# Designing a minibinder for a Streptomyces replication-relaxation family protein

Target: MPTRTSEVRLFELDNGTMSQARLAKEVWDYERYAGHRVWEGARGTIGETYPFWQRHRYTRSKTFPWLHVVLAGKAEHLLDNRLEALTAAVRGITIAVWANNLPRLMRGEPWYEMGVDDPDRRRARYPEAVGR

Starting binder: DDAPGLRVTPTVERRIDANGEEKVVLEATVERDGVPVPVNPDNPDRVILQFPADTVVKGARAIASPDGDIFLHIIVADENGDNPRVLPLPLN

Predicted structure:
């Protein structure tokens, strides 16, 4: 029975209940988790390290699953402010993080890549990054 | 309302992962004319969407854009199950 690979996508949905600091911390917690490595080797040897997530949780994934952050539960202009603040707070993140507010997503607007130093986030790259 | 020739087979269930964390998991296969649609260059046979435990996921359907791009529309609702809304996820 061949079930060789799976595409895992991770989601965080905020319905307006998290502080901006808490939201940013959740995203950085994913970065910390992605970087966690486990040592394997016999006692007294150098051994090797492996990503914990790949060995123990997303064992059929070649890269750390993309994280999607959906902002909802407030008026759209407030959600736009929160999206801008999140972009700044996760600057330098290395895992793939995509975000937008739910009203924009429902209108068909693209996901925005988080953490990049790009003042015009309208240049969404989600489809181009999915696995060329 | 799947697009002509598209079919999605979704399941939604709660799972506890290896760390004891509860998640809402949507697993889906998407087919075009009976053939699985690849969602990355490794051609996986399904997509797995993992949401926080307080997420209400009603289901999913497949939509094609005029350009032929395929989207998975995930139906999410308020925490009491009201006001279903669409979360679009591009697959190609």

Every structure and binding outcome here is a computed prediction, with no experimental measurement behind it.

## Binder strand 4 and the loop before it

Binder D45, in a loop, just grazes target T3 and T5. Does D45->Q impair predicted binding?

Result: Yes, modelled binding is impaired. Q45 brushes only T5, and binder L87 loses target W111. Such faint local contacts explain little, though the negative charge may have been useful.

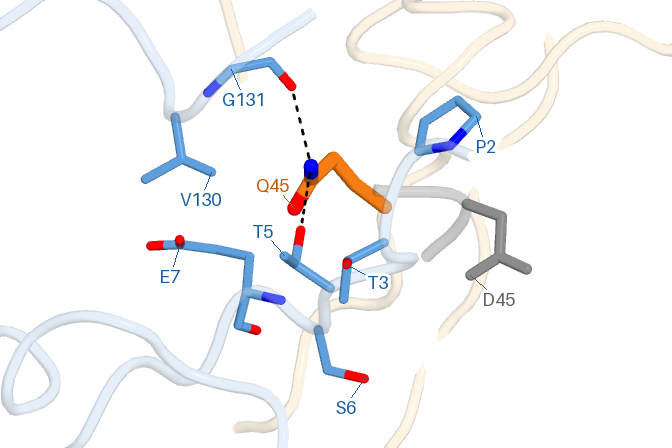
Close-up of D45->Q near target T3, T5 and E7, with the old side chain gray, the new one orange and target residues blue. Here and below, any dashes link polar atoms that lie close in one sampled model; the description keeps to bonds found in a majority of the models.

On strand 4, binder F51 rests against target F11 and L13. Does F51->I push predicted affinity up or down?

Result: Down, by a long way. The mutant finds no reliable pose. Isoleucine branches close to the backbone and may fit poorly here.

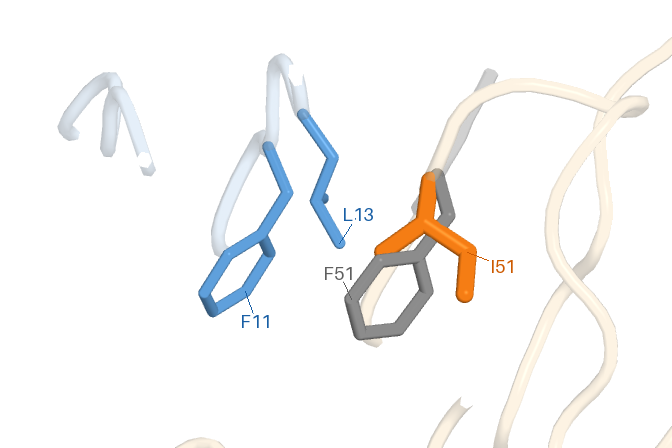
F51->I laid onto the earlier pose, with target F11 and L13.

## Binder strand 3 and the loop before it

Binder K23, on strand 3, lightly touches target Y30. Does K23->R undermine what the working design is predicted to do well?

Result: No, it keeps pace in the model, and K23 stays. Arginine forms a salt bridge with target E12 and a hydrogen bond with Y30, but sits near the positive R57, while binder R85 loses target M106. Gains and costs may cancel.

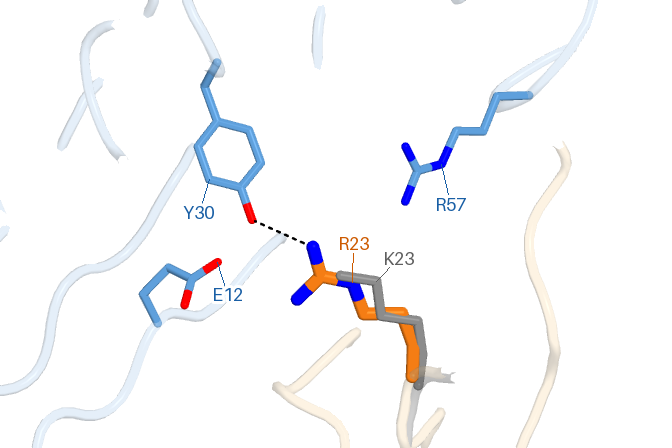
K23->R with target E12, Y30 and R57.

Binder loop residue A18 only skims target H56. Would the A18->E mutant be preferred for engaging the target?

Result: Yes, it is predicted to bind better and becomes the working design. E18 hydrogen-bonds to target Y33, lies against F52 and R57, and forms a salt bridge with R57. Its reach and charge probably suit this helical patch, outweighing a lost contact between binder P44 and target T5.

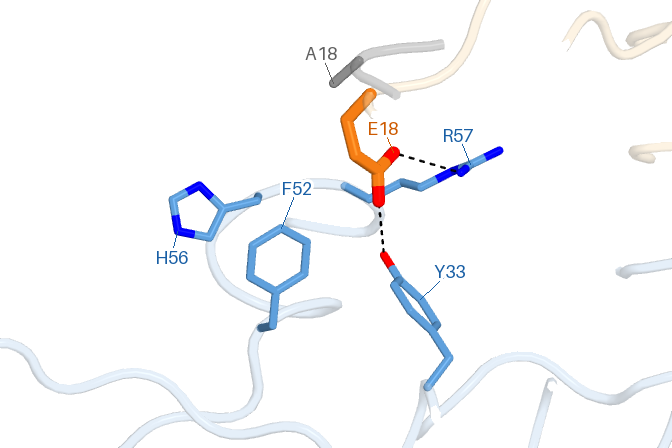
A18->E with target Y33, F52, H56 and R57.

## Binder strands 7 and 4, and positions 17 and 18

Binder L89, on strand 7, nestles against target F11 and Y126. Would L89->I strengthen the modelled grip?

Result: No, the predicted grip is much weaker. The pose shifts, and I89 meets target R9 and F11 but leaves Y126. Binder P52 and L87 lose target E12 and V70, respectively. The two side chains are isomers, so shape is the likely cause.

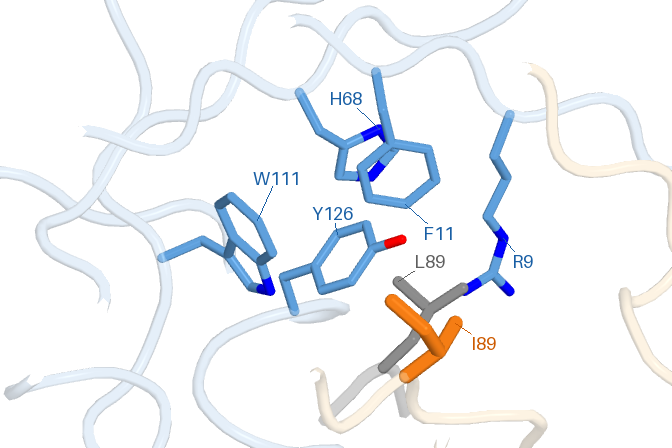
L89->I with target R9, F11 and Y126.

Binder L49, on strand 4, lies against target R9 and F11. Does L49->F impair predicted binding?

Result: Yes, modelled binding suffers badly. F49 keeps both partners and binder D78 gains a hydrogen bond to target N15. However, binder E18 loses its bond to target Y33 and its packing against R57, and binder L87 loses target W111. The bulkier ring may disturb the fit further away.

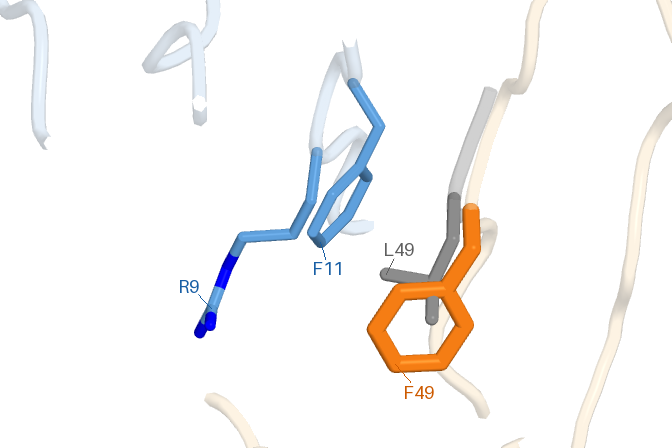
L49->F with target R9 and F11.

Binder E18 engages target Y33, F52 and R57, the last through a salt bridge. Which way does E18->Q move predicted affinity?

Result: Sharply down, and no dependable pose emerges. Glutamine has a similar shape but cannot form the salt bridge, which suggests that charge matters. That is only a partial explanation, since the uncharged alanine did allow docking.

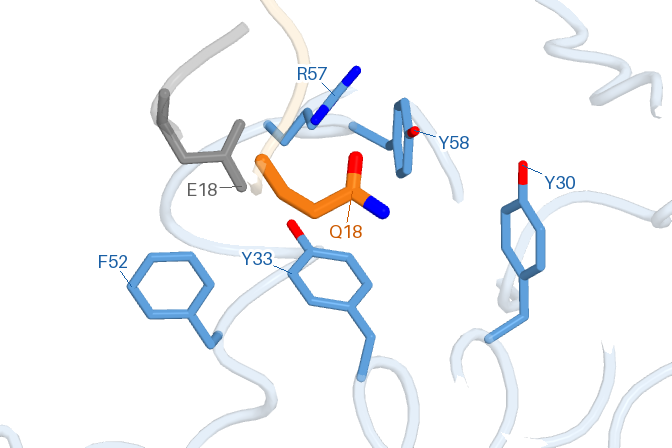
E18->Q laid onto the earlier pose, with target Y33, F52 and R57.

Binder V47, on strand 4, makes only glancing contact with target E7. Does V47->A undermine the working design's predicted binding?

Result: Yes, severely, in the model. The pose shifts and A47 has no lasting target contact. Binder D17 lets go of target R57, and binder E18 loses its bond to target Y33. Valine favors strand structure, so its role may be to hold strand 4 in shape.

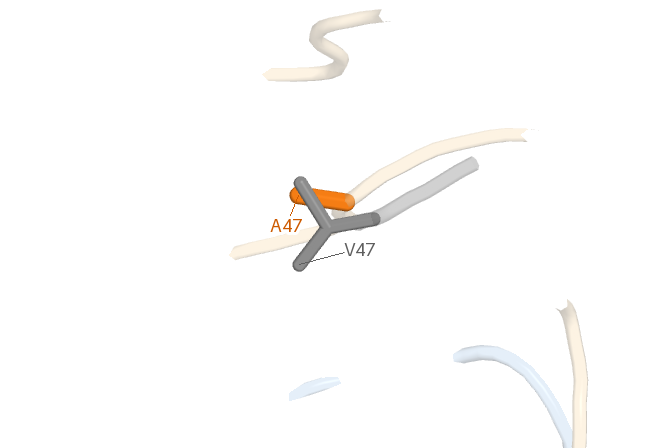
V47->A, with the old binder laid onto the new pose and no target residue within drawing range.

Binder L87, on strand 7, sits among target F11, V70 and W111. Would the L87->F mutant be preferred?

Result: No, the working design is predicted to bind far better. The pose moves, leaving F87 without a stable partner. Binder D17 and E18 each lose an interaction with target R57, and binder P88 loses target L105. The hydrophobic patch probably lacks room for the ring.

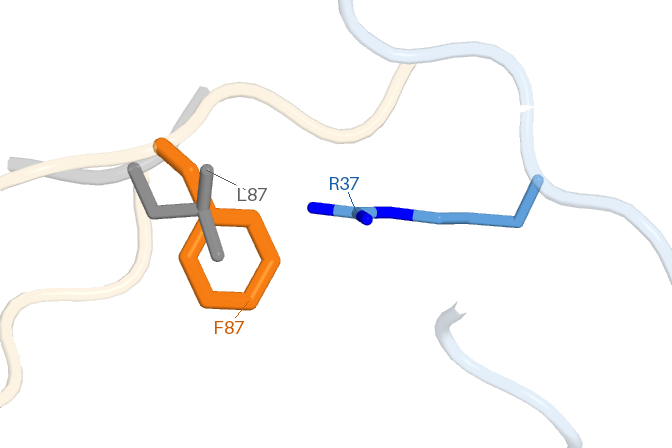
L87->F, with the old binder laid onto the new pose and target R37 drawn.

Binder D17, on strand 2, leans on target R57 and forms a salt bridge with it. Would D17->Q strengthen the modelled grip?

Result: Yes, predicted binding strengthens, and Q17 joins E18 in the working design. Glutamine still lies against R57, now with a hydrogen bond. With E18 already supplying a countercharge, a neutral neighbor may spare the binder the repulsion of two adjacent acids.

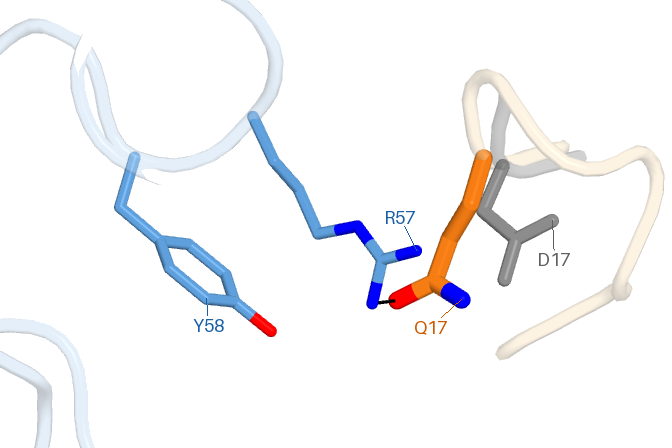
D17->Q with target R57 and Y58.

## Binder strand 4 and the loop around position 40

Binder V47 still only brushes target E7. Does V47->K impair predicted binding?

Result: Yes, modelled binding is impaired. The binder docks differently, and K47 forms no persistent contact, even with the acidic E7. As with alanine, the loss of valine's support for the strand may be responsible.

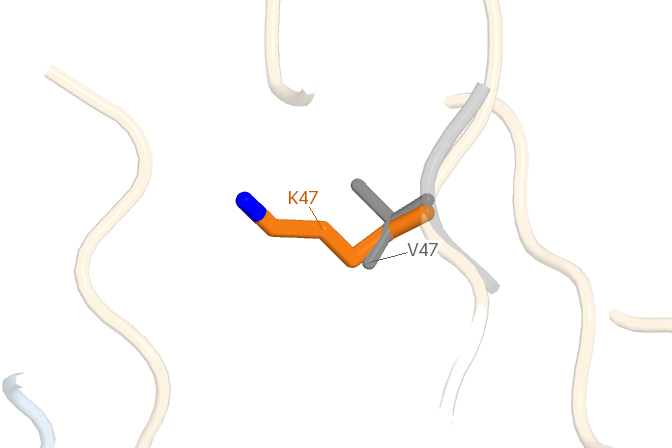
V47->K, with the old binder laid onto the new pose and no target residue near enough to show.

Binder F51 continues to rest on target F11 and L13. Does F51->L send predicted affinity up or down?

Result: Neither direction, it seems, and F51 stays. The mutant takes a different pose, with L51 grazing target R37 and T49. Leucine fares better than isoleucine did, but this does not show that it can replace the ring at the original site.

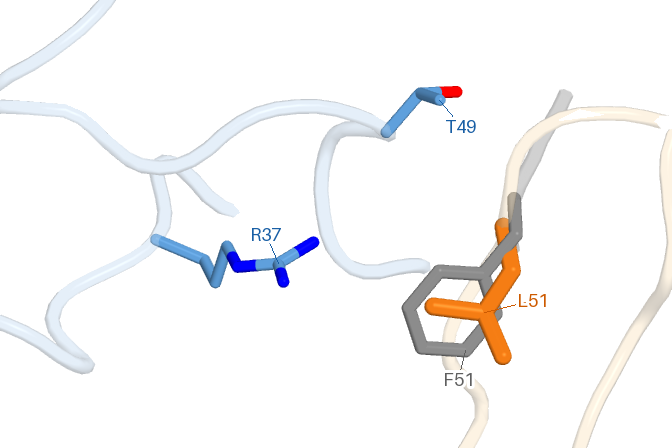
F51->L, with the old binder laid onto the new pose and target R37 and T49 drawn.

Binder loop residue N40 has only slight contact with target E7. Does N40->P undermine the working design's predicted strengths?

Result: No, it builds on them in the model, and P40 is carried forward. It packs against target W66 and its backbone hydrogen-bonds to target R9, while binder P90 gives up its own backbone bond to R9. Binder P41 now meets target E7 and T63, and binder T29 bonds to target R4. Proline probably stiffens the loop in a shape that suits this surface.

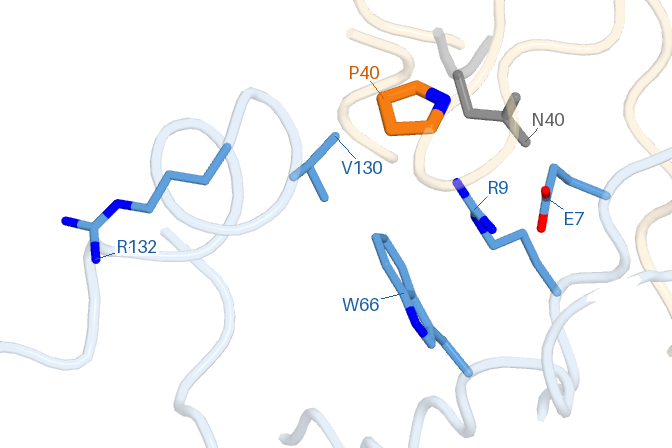
N40->P with target E7, R9 and W66.

Binder Q50, on strand 4, makes backbone hydrogen bonds with target R9 and F11 and lies against L10. Would the Q50->L mutant be preferred?

Result: No; neither is predicted to bind better, so Q50 remains. Leucine keeps all these contacts, and binder K23 gains a salt bridge with target E12. This position appears to work mainly through its backbone.

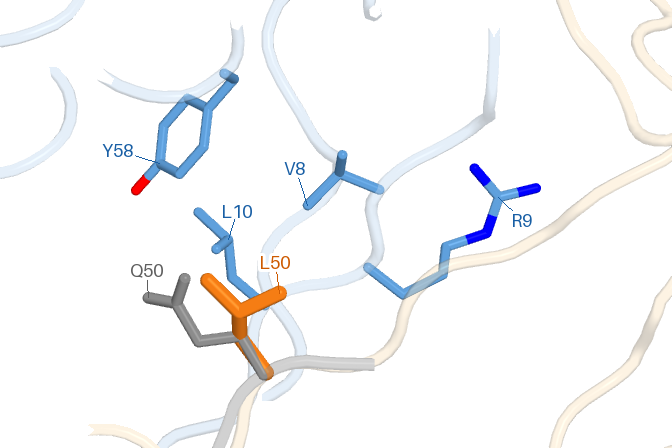
Q50->L with target R9, L10 and F11's neighbor along the strand, V8.

Binder L49 covers target R9 and F11. Would L49->D strengthen the modelled grip?

Result: No, it greatly weakens the predicted grip. The binder settles in another pose, where D49 forms a salt bridge with target R37. A short acid probably cannot replace leucine's nonpolar contact with F11, despite the positive R9 nearby.

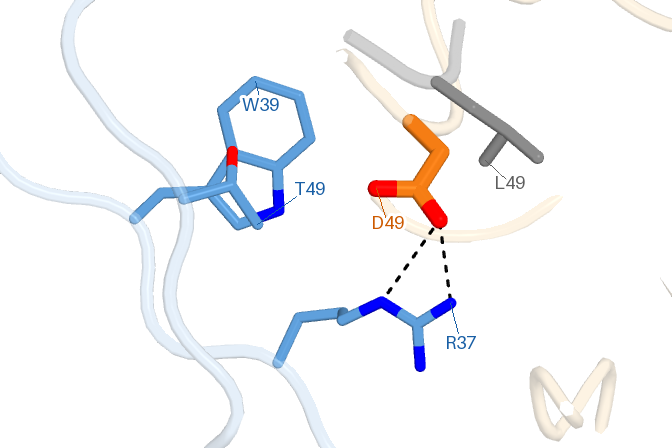
L49->D, with the old binder laid onto the new pose and target R37, W39 and T49 drawn.

Binder P40 touches target W66 and bonds to R9 through its backbone. Does P40->F impair predicted binding?

Result: Yes, modelled binding is impaired. F40 keeps both contacts and adds target V130, but the contacts that binder T29 and P41 gained with proline disappear. Loop shape seems to count for more than extra hydrophobic surface.

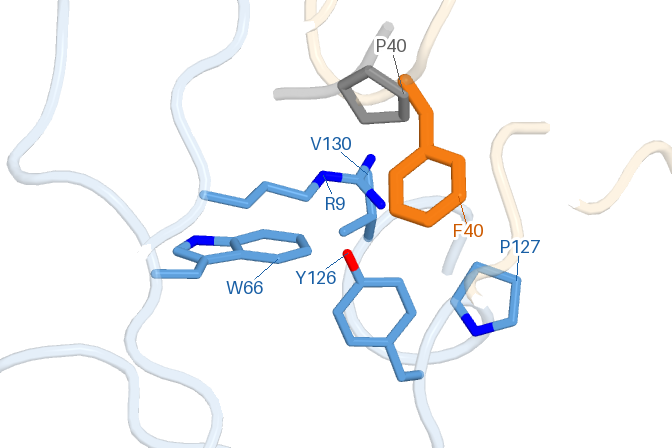
P40->F with target R9, W66 and V130.

## Binder strands 4 and 7

Binder I48, on strand 4, packs against target S6 and V8 and pairs its backbone with E7 and R9. Does I48->L raise or lower predicted affinity?

Result: It lowers the prediction steeply. The binder docks differently, with L48 merely brushing target T45 and I46. Isoleucine's branching near the backbone favors an extended strand and may be what sustains the pairing.

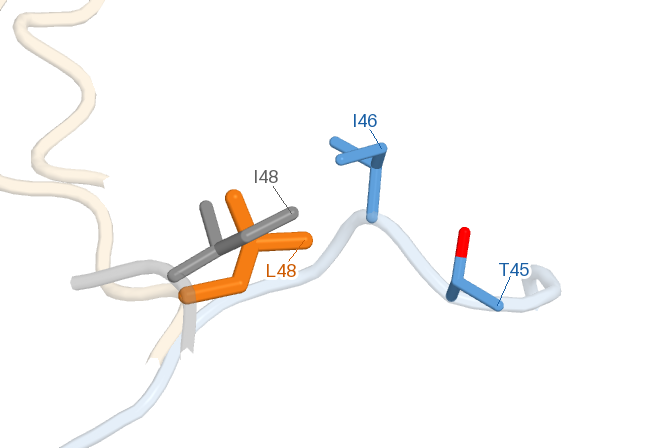
I48->L, with the old binder laid onto the new pose and target T45 and I46 drawn.

Binder R46, on strand 4, hydrogen-bonds to the backbones of target R4 and E7, packs against R4 and S6, and sits near the positive charges of R4 and R60. Does R46->K undermine the working design's predicted binding?

Result: No, it keeps pace in the model, and R46 is retained. Lysine preserves the E7 bond and S6 contact and remains near R60, but both it and binder T29 lose target R4. Reduced charge repulsion may offset those losses.

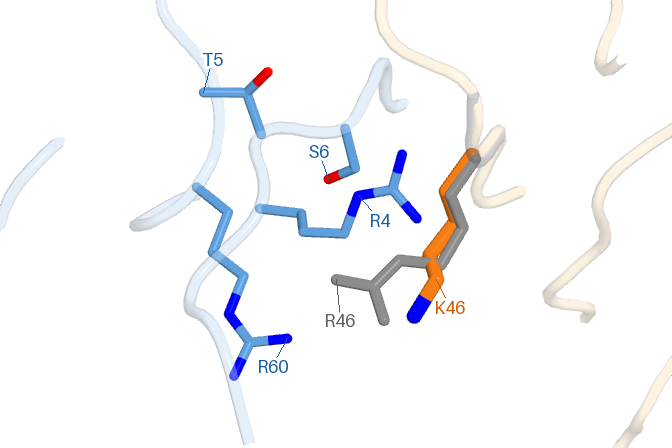
R46->K with target R4, S6 and R60.

Binder P90, on strand 7, rests against target W111 and Y126. Would the P90->E mutant be preferred?

Result: No, the working design is predicted to bind far better, and the mutant yields no trustworthy pose. A flexible, charged side chain is probably a poor substitute for a rigid, nonpolar ring beside two aromatics.

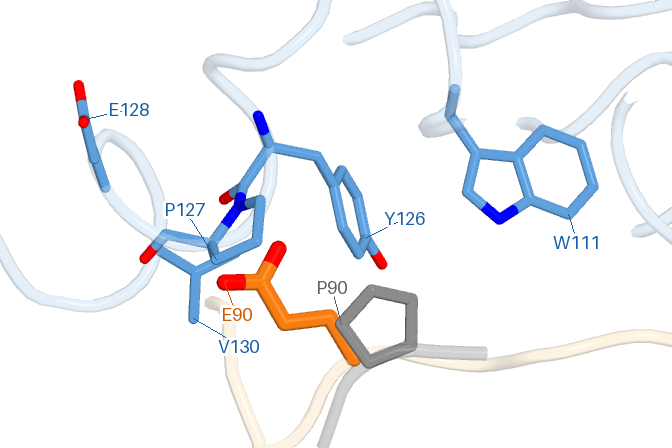
P90->E laid onto the earlier pose, with target W111 and Y126.

## What this target wants

The best design carries A18->E, D17->Q and N40->P. It is predicted to bind far better than the start, with a confidently modelled interface.

Final binder: DDAPGLRVTPTVERRIQENGEEKVVLEATVERDGVPVPVPPDNPDRVILQFPADTVVKGARAIASPDGDIFLHIIVADENGDNPRVLPLPLN

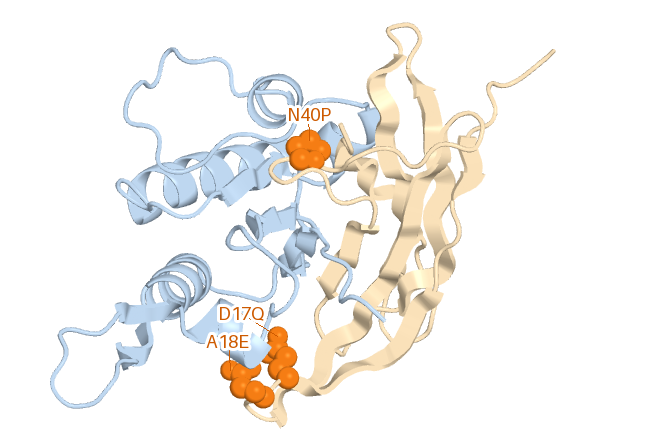
The final complex, with the target pale blue, the binder pale orange and side chains that differ from the start as orange spheres.

The predictions favor a binder strand whose backbone, at positions 46, 48 and 50, pairs with target E7, R9 and F11. Binder V47 and I48, both branched near the backbone, seem to support that pairing. Position 46 tolerates lysine, and position 50 tolerates leucine.

Around target F11, the predictions favor closely fitted hydrophobic side chains: leucine at binder 49, 87 and 89, and phenylalanine at 51, where leucine keeps pace only in another pose. Proline at binder 90 suits target W111 and Y126.

Toward the edges, they favor glutamate at binder 18 for target Y33 and R57, with neutral glutamine beside it at 17. They also favor proline at binder 40 against target W66, and aspartate at binder 45, which forms a salt bridge with target R4 in the final model.

The changes to avoid, according to these predictions, are phenylalanine at binder 40, 49 or 87, acids at 49 or 90, glutamine at 18 or 45, and alanine or lysine at 47. Even mild-looking swaps, such as leucine at 48 or isoleucine at 51 or 89, are predicted to be very costly.